Minibinder design against a Shewanella DUF4124 domain-containing protein

Target sequence: MIINIVNLADSAMLSTNRCCLLGVLLLAGTSASAEDSKLIYKCTAQDQVIFSQQPCPSDYTQHQLEYHYGLATETATQNPADDPLLRLLAQKNLTEAQLRRWLETEIYRLQQEHSYLEMLRTGELQKLDRERYWEHIAASAPAFLQKQRKINQHYDGLQQSNQQQLTRLQEYKLQLAE

Starting binder: SFEEMSLKEQIKTIDDSIDGGMIALYILLNSVDSDDAKKKIFELRMFLASARIKLGEVDKIVAAQ

Computed backbone of the complex, before any changes:
């Protein structure tokens, strides 16, 4: 289901909003896969990228993404030293103007990410509370409170990481002077 | 069909559709090269996240019926 939406969006360089309505109808069929986490495979080969809910063909380089409530994170190998800023700085032809534009865009992304994560937290807590309500579970139930705490801990960690990166890039931009 | 579903199932179906759109936006974000397009995609996923919050409010009201 999710991969089909991606393929439609990726190849729809023409179409537009009208194709999205068809995608919605397809999802309304027998969509039974709304869970807490989903596994998505990003399959790359030369100049081709395919997203699939099934493992990649052997000719492809496979990356695993864990999707949970509006966030996709790479769950397989995460190299802590794989730093987008350092990767950019290694380019031979990088100009100062290109570096400043990248920094401005990435800082904007990280600022938006903060608000986005808070909206995701709110929605996920809301979803948990609705499930409790439908199951007639008290808001004081220890199992419910533990799930609440787990959600908050997850988003607190994401926000801490986001803030650290934002601060780092803002300081780097100031060091460029001017 | 959608009309034959219960209200709870209809709301869940809508929420699942929004979730699918958010996943598609993640994939689209990783496919575009334009910084301007990336900024608009960041903003668009914010709108979808907000819509899920509003849908959750509808779900709670319906559950109280």
């Amino acid at each position: 289901m999710i991969i089909n939406i991606v393929n439609l969006a990726d190849s729809a360089m023409l179409s537009t909003n009208r194709c999205c309505l068809l995608g919605v109808l397809l999802l309304a069929g027998t969509s039974a896969s709304a869970e807490d986490s989903k596994l998505i495979y990003k399959c790359t080969a030369q100049d081709q990228v395919i997203f699939s809910q099934q493992p990649c063909p052997s000719d492809y380089t496979q990356h695993q993404l864990e999707y949970h409530y509006g966030l996709a994170t790479e769950t397989a190998t995460q190299n802590p030293a794989d730093d987008p800023l350092l990767r950019l700085l290694a380019q031979k032809n990088l100009t100062e103007a290109q570096l400043r534009r990248w920094l401005e865009t990435e800082i904007y992304r990280l600022q938006q990410e903060h608000s986005y994560l808070e909206m995701l937290r709110t929605g996920e807590l809301q979803k948990l509370d609705r499930e409790r309500y439908w199951e007639h579970i008290a808001a004081s139930a220890p199992a419910f409170l533990q799930k609440q705490r787990k959600i908050n801990q997850h988003y607190d960690g994401l926000q801490q990481s986001n803030q650290q990166q934002l601060t780092r890039l803002q300081e780097y931009k100031l060091q460029l002077a001017e | 069909s959608f009309e034959e579903m219960s209200l709870k199932e209809q709301i869940k179906t809508i929420d699942d559709s929004i979730d699918g759109g958010m996943i598609a936006l993640y994939i689209l974000l990783n496919s575009v090269d334009s910084d301007d397009a990336k900024k608009k995609i960041f903003e668009l996923r914010m709108f979808l996240a907000s819509a899920r919050i509003k849908l959750g409010e509808v779900d709670k009201i319906v559950a109280a019926q």

All structures and outcomes here are computed by structure prediction, and none is measured in an experiment.

1. The first candidate carries Met46→Lys and Asp59→Glu, both in the binder's second helix. Met46 lies against the target's Ser115, Tyr116 and Met119, while Asp59 pairs with its Arg130 and hydrogen-bonds to Trp134. The modelled interface improves, making this the parent, the design that later swaps build on. Glu59 keeps the aspartate's contacts. Lys46 still rests on Tyr116 and Met119 and adds a hydrogen bond to target Gln112, so a long chain with a polar tip may suit the site, though neither swap is tested alone.

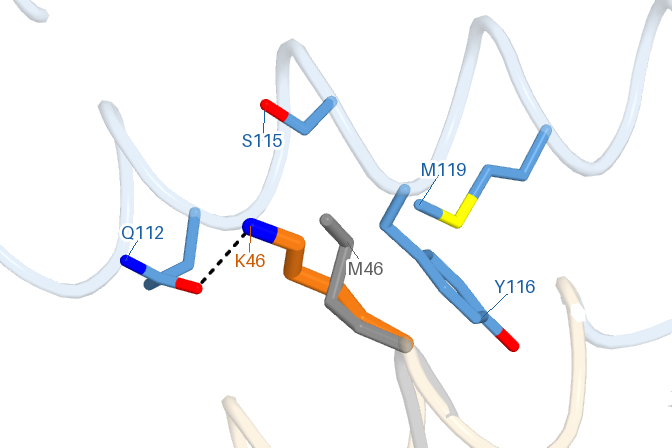
Met46→Lys beside target Gln112, Ser115, Tyr116 and Met119, with the old side chain gray, the new one orange and target residues blue. Throughout, dashed lines are the polar contacts of just the one model drawn; the text follows the consensus of the predictions, so the two can differ.

2. Lys12→Glu and Ile23→Leu alter the first helix. Lys12 has no lasting target contact, and Ile23 touches the target's Ile40, Gln53 and Tyr67. Again the modelled interface improves, and both swaps are kept. In a shifted pose, Leu23 meets target Leu27 and Tyr67, and binder residues 19 and 23 gain backbone hydrogen bonds with Tyr67. Glu12 finds no steady partner, so a closer fit around Tyr67 is a plausible explanation.

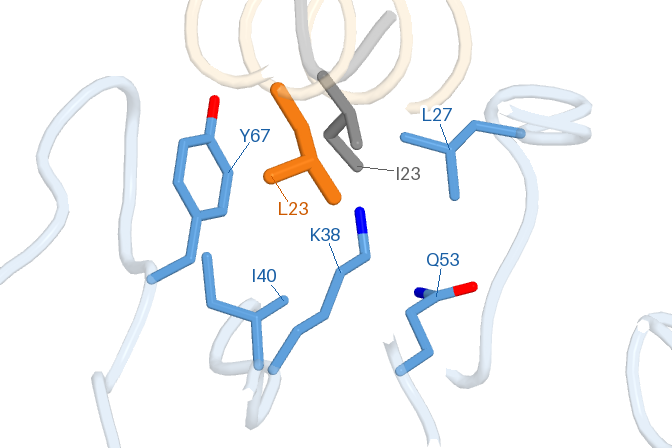
Ile23→Leu with target Leu27, Lys38, Ile40, Gln53 and Tyr67.

3. Ser31→Gln changes a loop residue with no steady contact, and Ile53→Lys replaces a side chain seated on target Met119 and Thr122. The modelled interface deteriorates sharply, so the parent stays. The binder shifts, Gln31 only grazes target Val49 and Phe51, and Lys53 keeps Thr122 but loses Met119. A charge probably fits this greasy spot poorly.

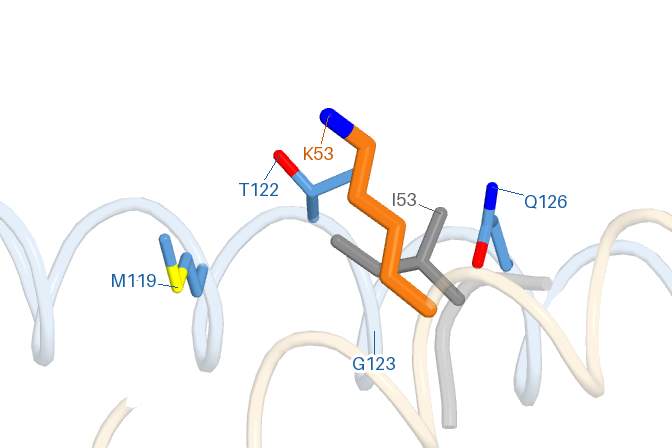
Ile53→Lys with target Met119, Thr122, Gly123 and Gln126.

4. Leu23→Lys comes with Glu43→Lys. Leu23 lies on the target's Leu27 and Tyr67, and Glu43 hydrogen-bonds to its Tyr108. This candidate is dropped because the modelled interface deteriorates. Lys23 bonds to the target backbone at Asp36, Ser37 and Leu39, but the pose moves, Lys43 only brushes Tyr108, and binder Arg45 loses a salt bridge to Glu113. The new bonds apparently fail to repay what the second helix gives up.

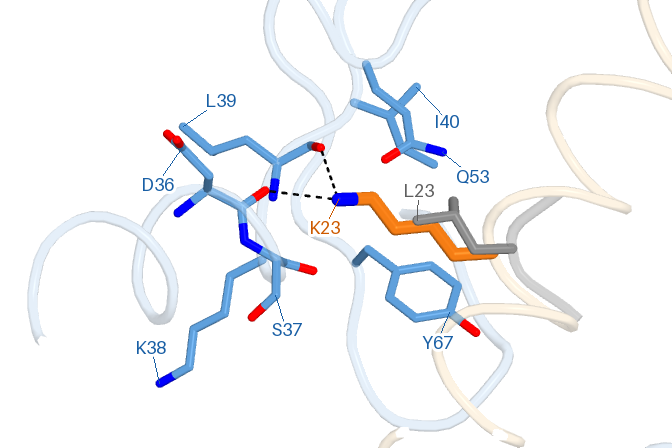
Leu23→Lys with target Asp36, Ser37, Leu39, Ile40, Gln53 and Tyr67.

5. Asp33→Leu and Glu59→Gly each remove an acid. Asp33, in the loop, pairs with target Arg18, while Glu59 binds target Arg130 and Trp134. The modelled interface improves, and the candidate becomes the parent. Neither new residue holds a target contact, but binder Glu12 now forms salt bridges with Lys127 and Arg130, and Ile53 gains a backbone hydrogen bond with Gln126. Removing Glu59 may free Arg130 to pair with the first helix.

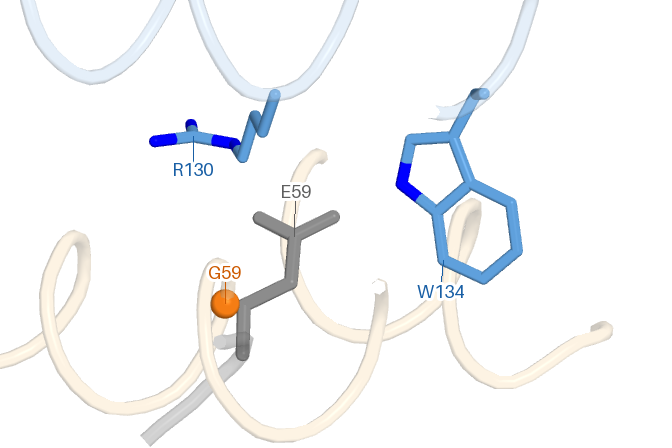
Glu59→Gly with target Arg130 and Trp134.

6. Next come Ile11→Arg and Leu23→Asn. Ile11 just reaches target Arg130, and Leu23 now sits on target Ile40 and Tyr67. A large deterioration of the modelled interface rules the pair out. Arg11 brings like charge up to Arg130, Glu12's salt bridges vanish, and Asn23 trades its packing for a bond to the backbone of target Gly70 as the pose shifts. Repulsion and lost hydrophobic contact could both contribute.

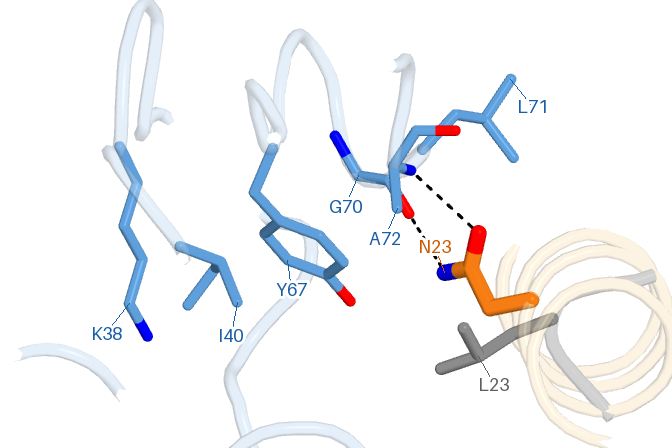
Leu23→Asn with target Ile40, Tyr67, Gly70 and Ala72.

7. Lys39→Met and Glu43→Tyr change neighbouring turns of the second helix. Lys39 lies along target Thr105 and Tyr108, and Glu43 touches and hydrogen-bonds to Tyr108. The modelled interface deteriorates, leaving the parent in place. Met39 keeps only Tyr108, Tyr43 makes no steady contact, and binder Glu12 loses its salt bridges. As with lysine at 43, giving up the hydrogen bond to Tyr108 may be part of the cost.

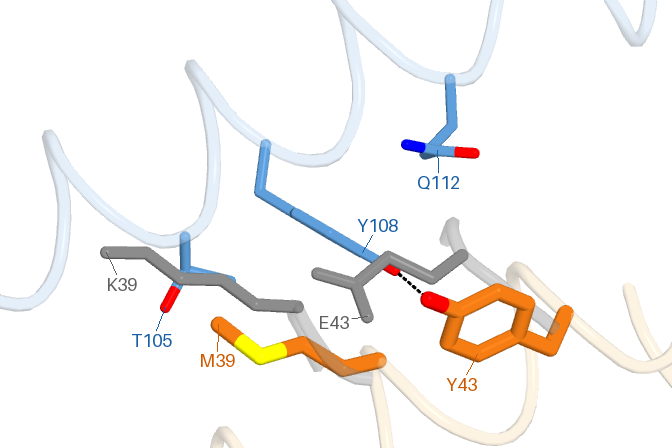
Lys39→Met and Glu43→Tyr with target Thr105, Tyr108 and Gln112.

8. This candidate combines Asp19→Gln and Phe42→Tyr. Asp19 hydrogen-bonds to target Tyr67 and the Gly70 backbone, while Phe42 nestles among target Thr105, Tyr108, Arg109 and Gln112. Here the modelled interface deteriorates badly, and neither swap is kept. Gln19 retains a backbone bond with Tyr67 and leans on Tyr69 but loses the aspartate's other bonds, and Tyr42 touches only Arg109. Both sites seem to have little room for a larger side chain.

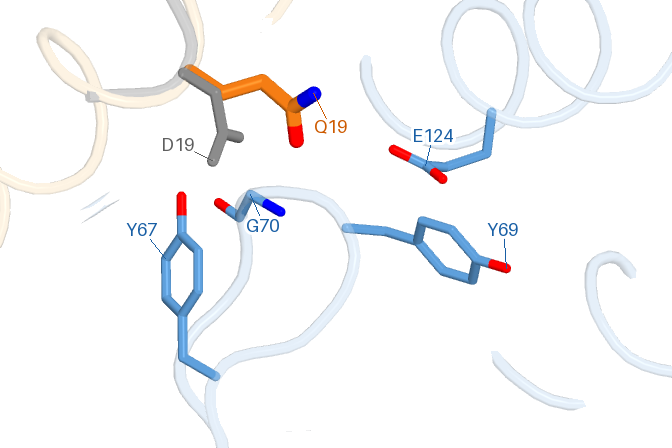
Asp19→Gln with target Tyr67, Tyr69, Gly70 and Glu124, the old binder overlaid on the new pose.

9. Arg52→Gln and Val62→Ile are tried together. Arg52 rests on target Tyr69, near the like charge of Lys127, and Val62 touches target Trp134. The parent survives, as the modelled interface deteriorates. Gln52 keeps Tyr69, but Ile62 loses Trp134 and binder Glu12's salt bridges break. Those losses may outweigh any relief from repulsion.

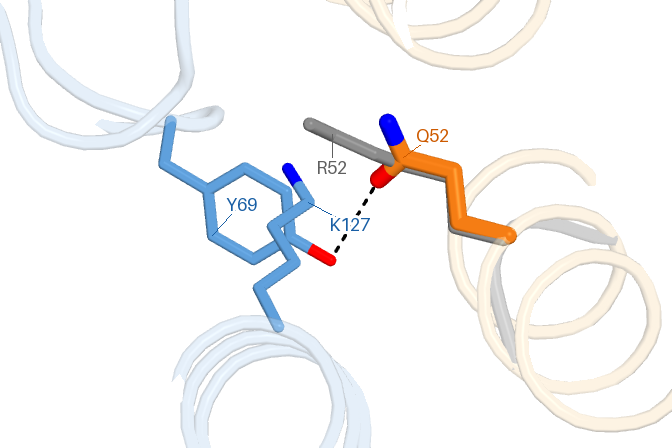
Arg52→Gln with target Tyr69 and Lys127, the old binder overlaid on the new pose.

10. Asp35→Ser and Arg45→Gly shorten residues of the second helix. Asp35 hydrogen-bonds to target Thr105, and Arg45 lies against target Tyr116. The modelled interface deteriorates steeply, and the candidate is discarded. Ser35 has no steady partner, Gly45 hardly reaches the target, and in the shifted pose binder Asp19 loses its bonds to Tyr67. Glycine probably leaves a gap and may also loosen the helix.

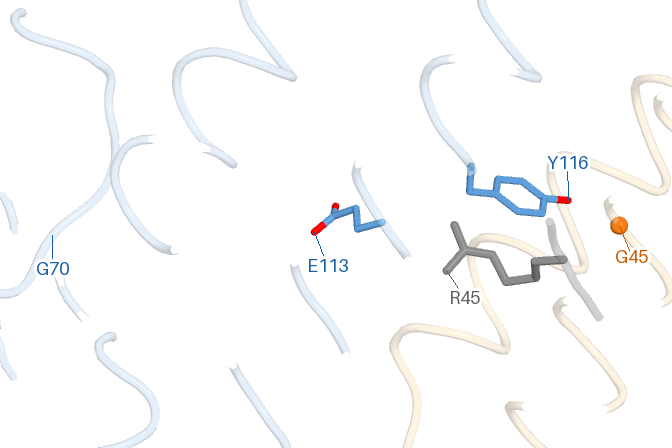
Arg45→Gly with target Gly70, Glu113 and Tyr116.

11. In Ala49→Pro and Ala63→Lys, the first alanine sits on target Tyr116 and Met119, the second on target Tyr133 and Trp134. The swaps are set aside after the modelled interface deteriorates severely. Lys63 keeps the aromatic contacts and bonds to Trp134's backbone, but Pro49 loses contact, the pose moves, and binder Glu12 and Asp15 lose their salt bridges. A mid-helix proline, unable to donate a backbone hydrogen bond, is the likelier cause.

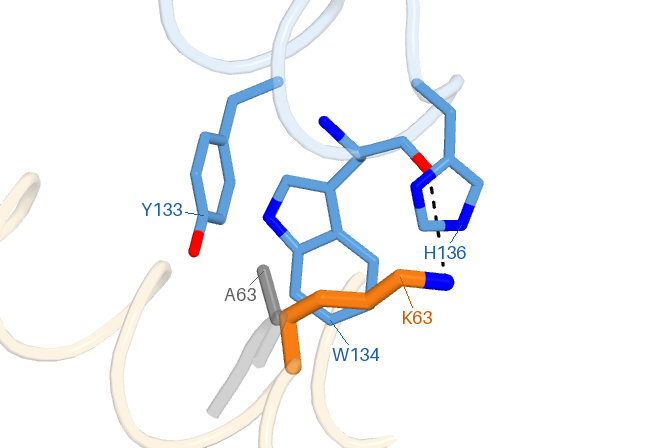
Ala63→Lys with target Tyr133, Trp134 and His136, the old binder overlaid on the new pose.

12. Lys39→Met returns, now with Ala49→Met. In the parent, Lys39 touches target Thr105 and Tyr108, and Ala49 touches target Tyr116 and Met119. The modelled interface deteriorates, so the parent is retained. Both methionines preserve those contacts and Met49 also reaches Leu120, but binder Asp19 loses its bond to Gly70 and Leu23 leaves Ile40. Extra bulk at 49 may nudge the first helix off the target's strands.

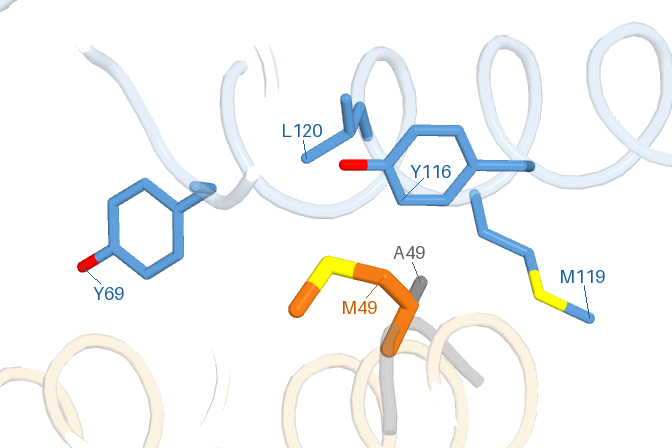
Ala49→Met with target Tyr69, Tyr116, Met119 and Leu120.

13. Ile11→Trp and Lys46→Tyr introduce aromatic rings. Ile11 skims target Arg130, while Lys46 bonds to target Gln112 and lies across Tyr116 and Met119. With these the modelled interface deteriorates, and neither is carried forward. Trp11 leans on Arg130, perhaps obstructing binder Glu12, whose salt bridges disappear. Tyr46 touches Ser115 and Met119 but gives up Gln112 and Tyr116.

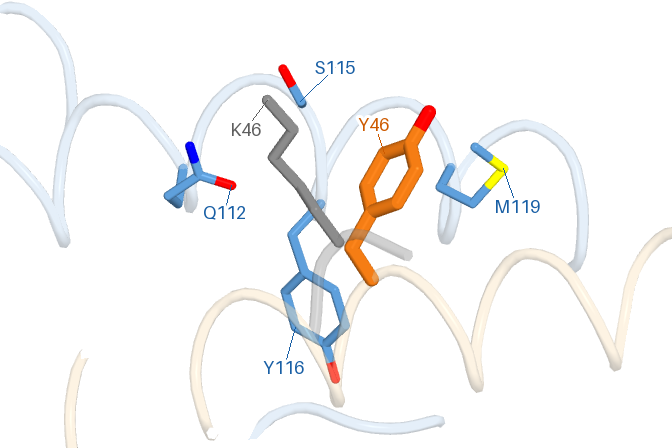
Lys46→Tyr with target Gln112, Ser115, Tyr116 and Met119.

14. Asn30→Gln accompanies Arg45→Leu. Asn30 hydrogen-bonds to target Lys42 and contacts Val49 and Phe51, while Arg45 rests on target Tyr116. The modelled interface deteriorates greatly, and the parent stands. The binder adopts a different pose, with Leu45 on Tyr116 and Met119 and Gln30 only glancing off Arg109. Either the original asparagine or the arginine may help fix the binder's orientation.

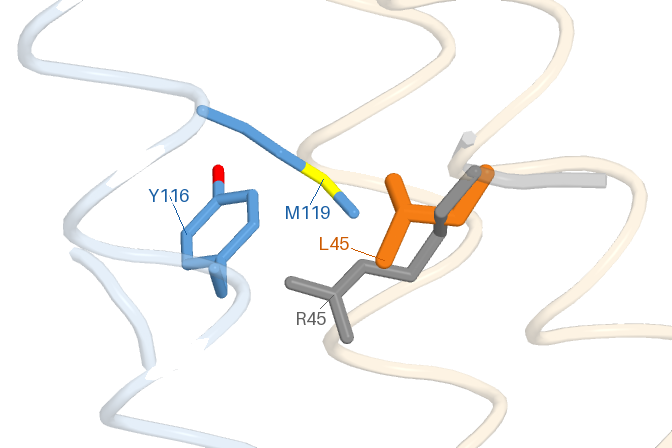
Arg45→Leu with target Tyr116 and Met119, the old binder overlaid on the new pose.

15. Arg45→Gln and Lys46→Arg change adjacent residues. Both originals touch target Tyr116, and Lys46 also meets Met119 and bonds to Gln112. The modelled interface deteriorates, and the swaps are dropped. The new residues reproduce these contacts, so the local picture does not explain the result. Elsewhere, binder Lys38, Phe42 and Ile53 lose their hold on Thr105, Gln112 and Gln126 respectively, suggesting a subtly reseated helix.

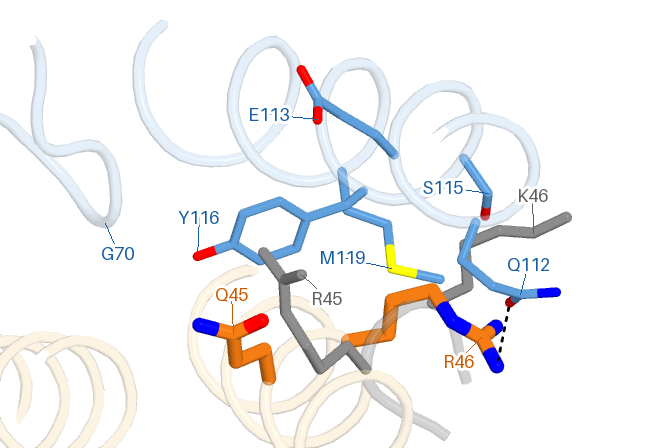
Arg45→Gln and Lys46→Arg with target Gln112, Glu113, Tyr116 and Met119.

The best design is candidate 5, which differs from the start by Lys12→Glu, Ile23→Leu, Asp33→Leu, Met46→Lys and Asp59→Gly. Its modelled interface is much improved over the starting one and is predicted with confidence.

Final binder: SFEEMSLKEQIETIDDSIDGGMLALYILLNSVLSDDAKKKIFELRKFLASARIKLGEVGKIVAAQ

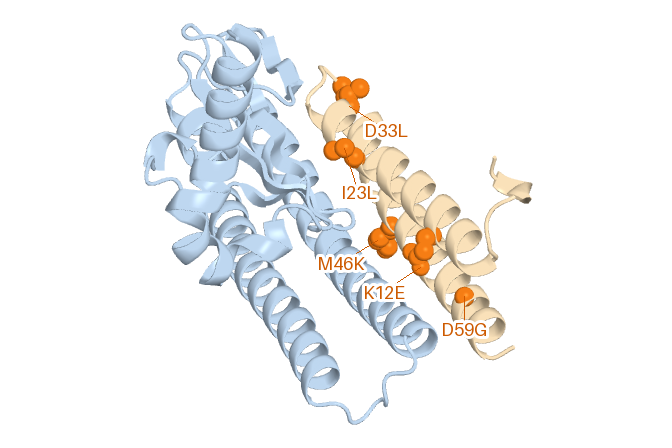
The final complex, with the target pale blue, the binder pale orange and side chains that differ from the start as orange spheres.

Because every swap comes paired, preferences at single positions remain inferences. On the binder's first helix, the predictions favor acids at 12 and 15 facing target Lys127 and Arg130, and a short hydrogen-bond acceptor, Asp19, at Tyr67 and Gly70. Hydrophobic Leu23, Tyr26 and Ile27 cover the target's strands around Ile40, Phe51, Leu65 and Tyr67, with Asn30 bonding to Lys42.

On the second helix, they favor Phe42 against target Tyr108 and Arg109, with Asp35 and Glu43 bonding to Thr105 and Tyr108 and Lys39 lying alongside. The target's Tyr116 and Met119 patch takes long basic side chains at 45 and 46, a small alanine at 49 and a hydrophobic Ile53. Val62 and Ala63 rest on target Trp134, and position 59 needs no acid once Glu12 can reach Arg130.

The predictions disfavor bulk or positive charge at binder position 11, polar residues at 23, lysine at 53, replacing Arg45, and proline or methionine at 49. They also argue against assuming a conservative swap is safe, since even an added methylene or hydroxyl can accompany a large loss in the modelled interface.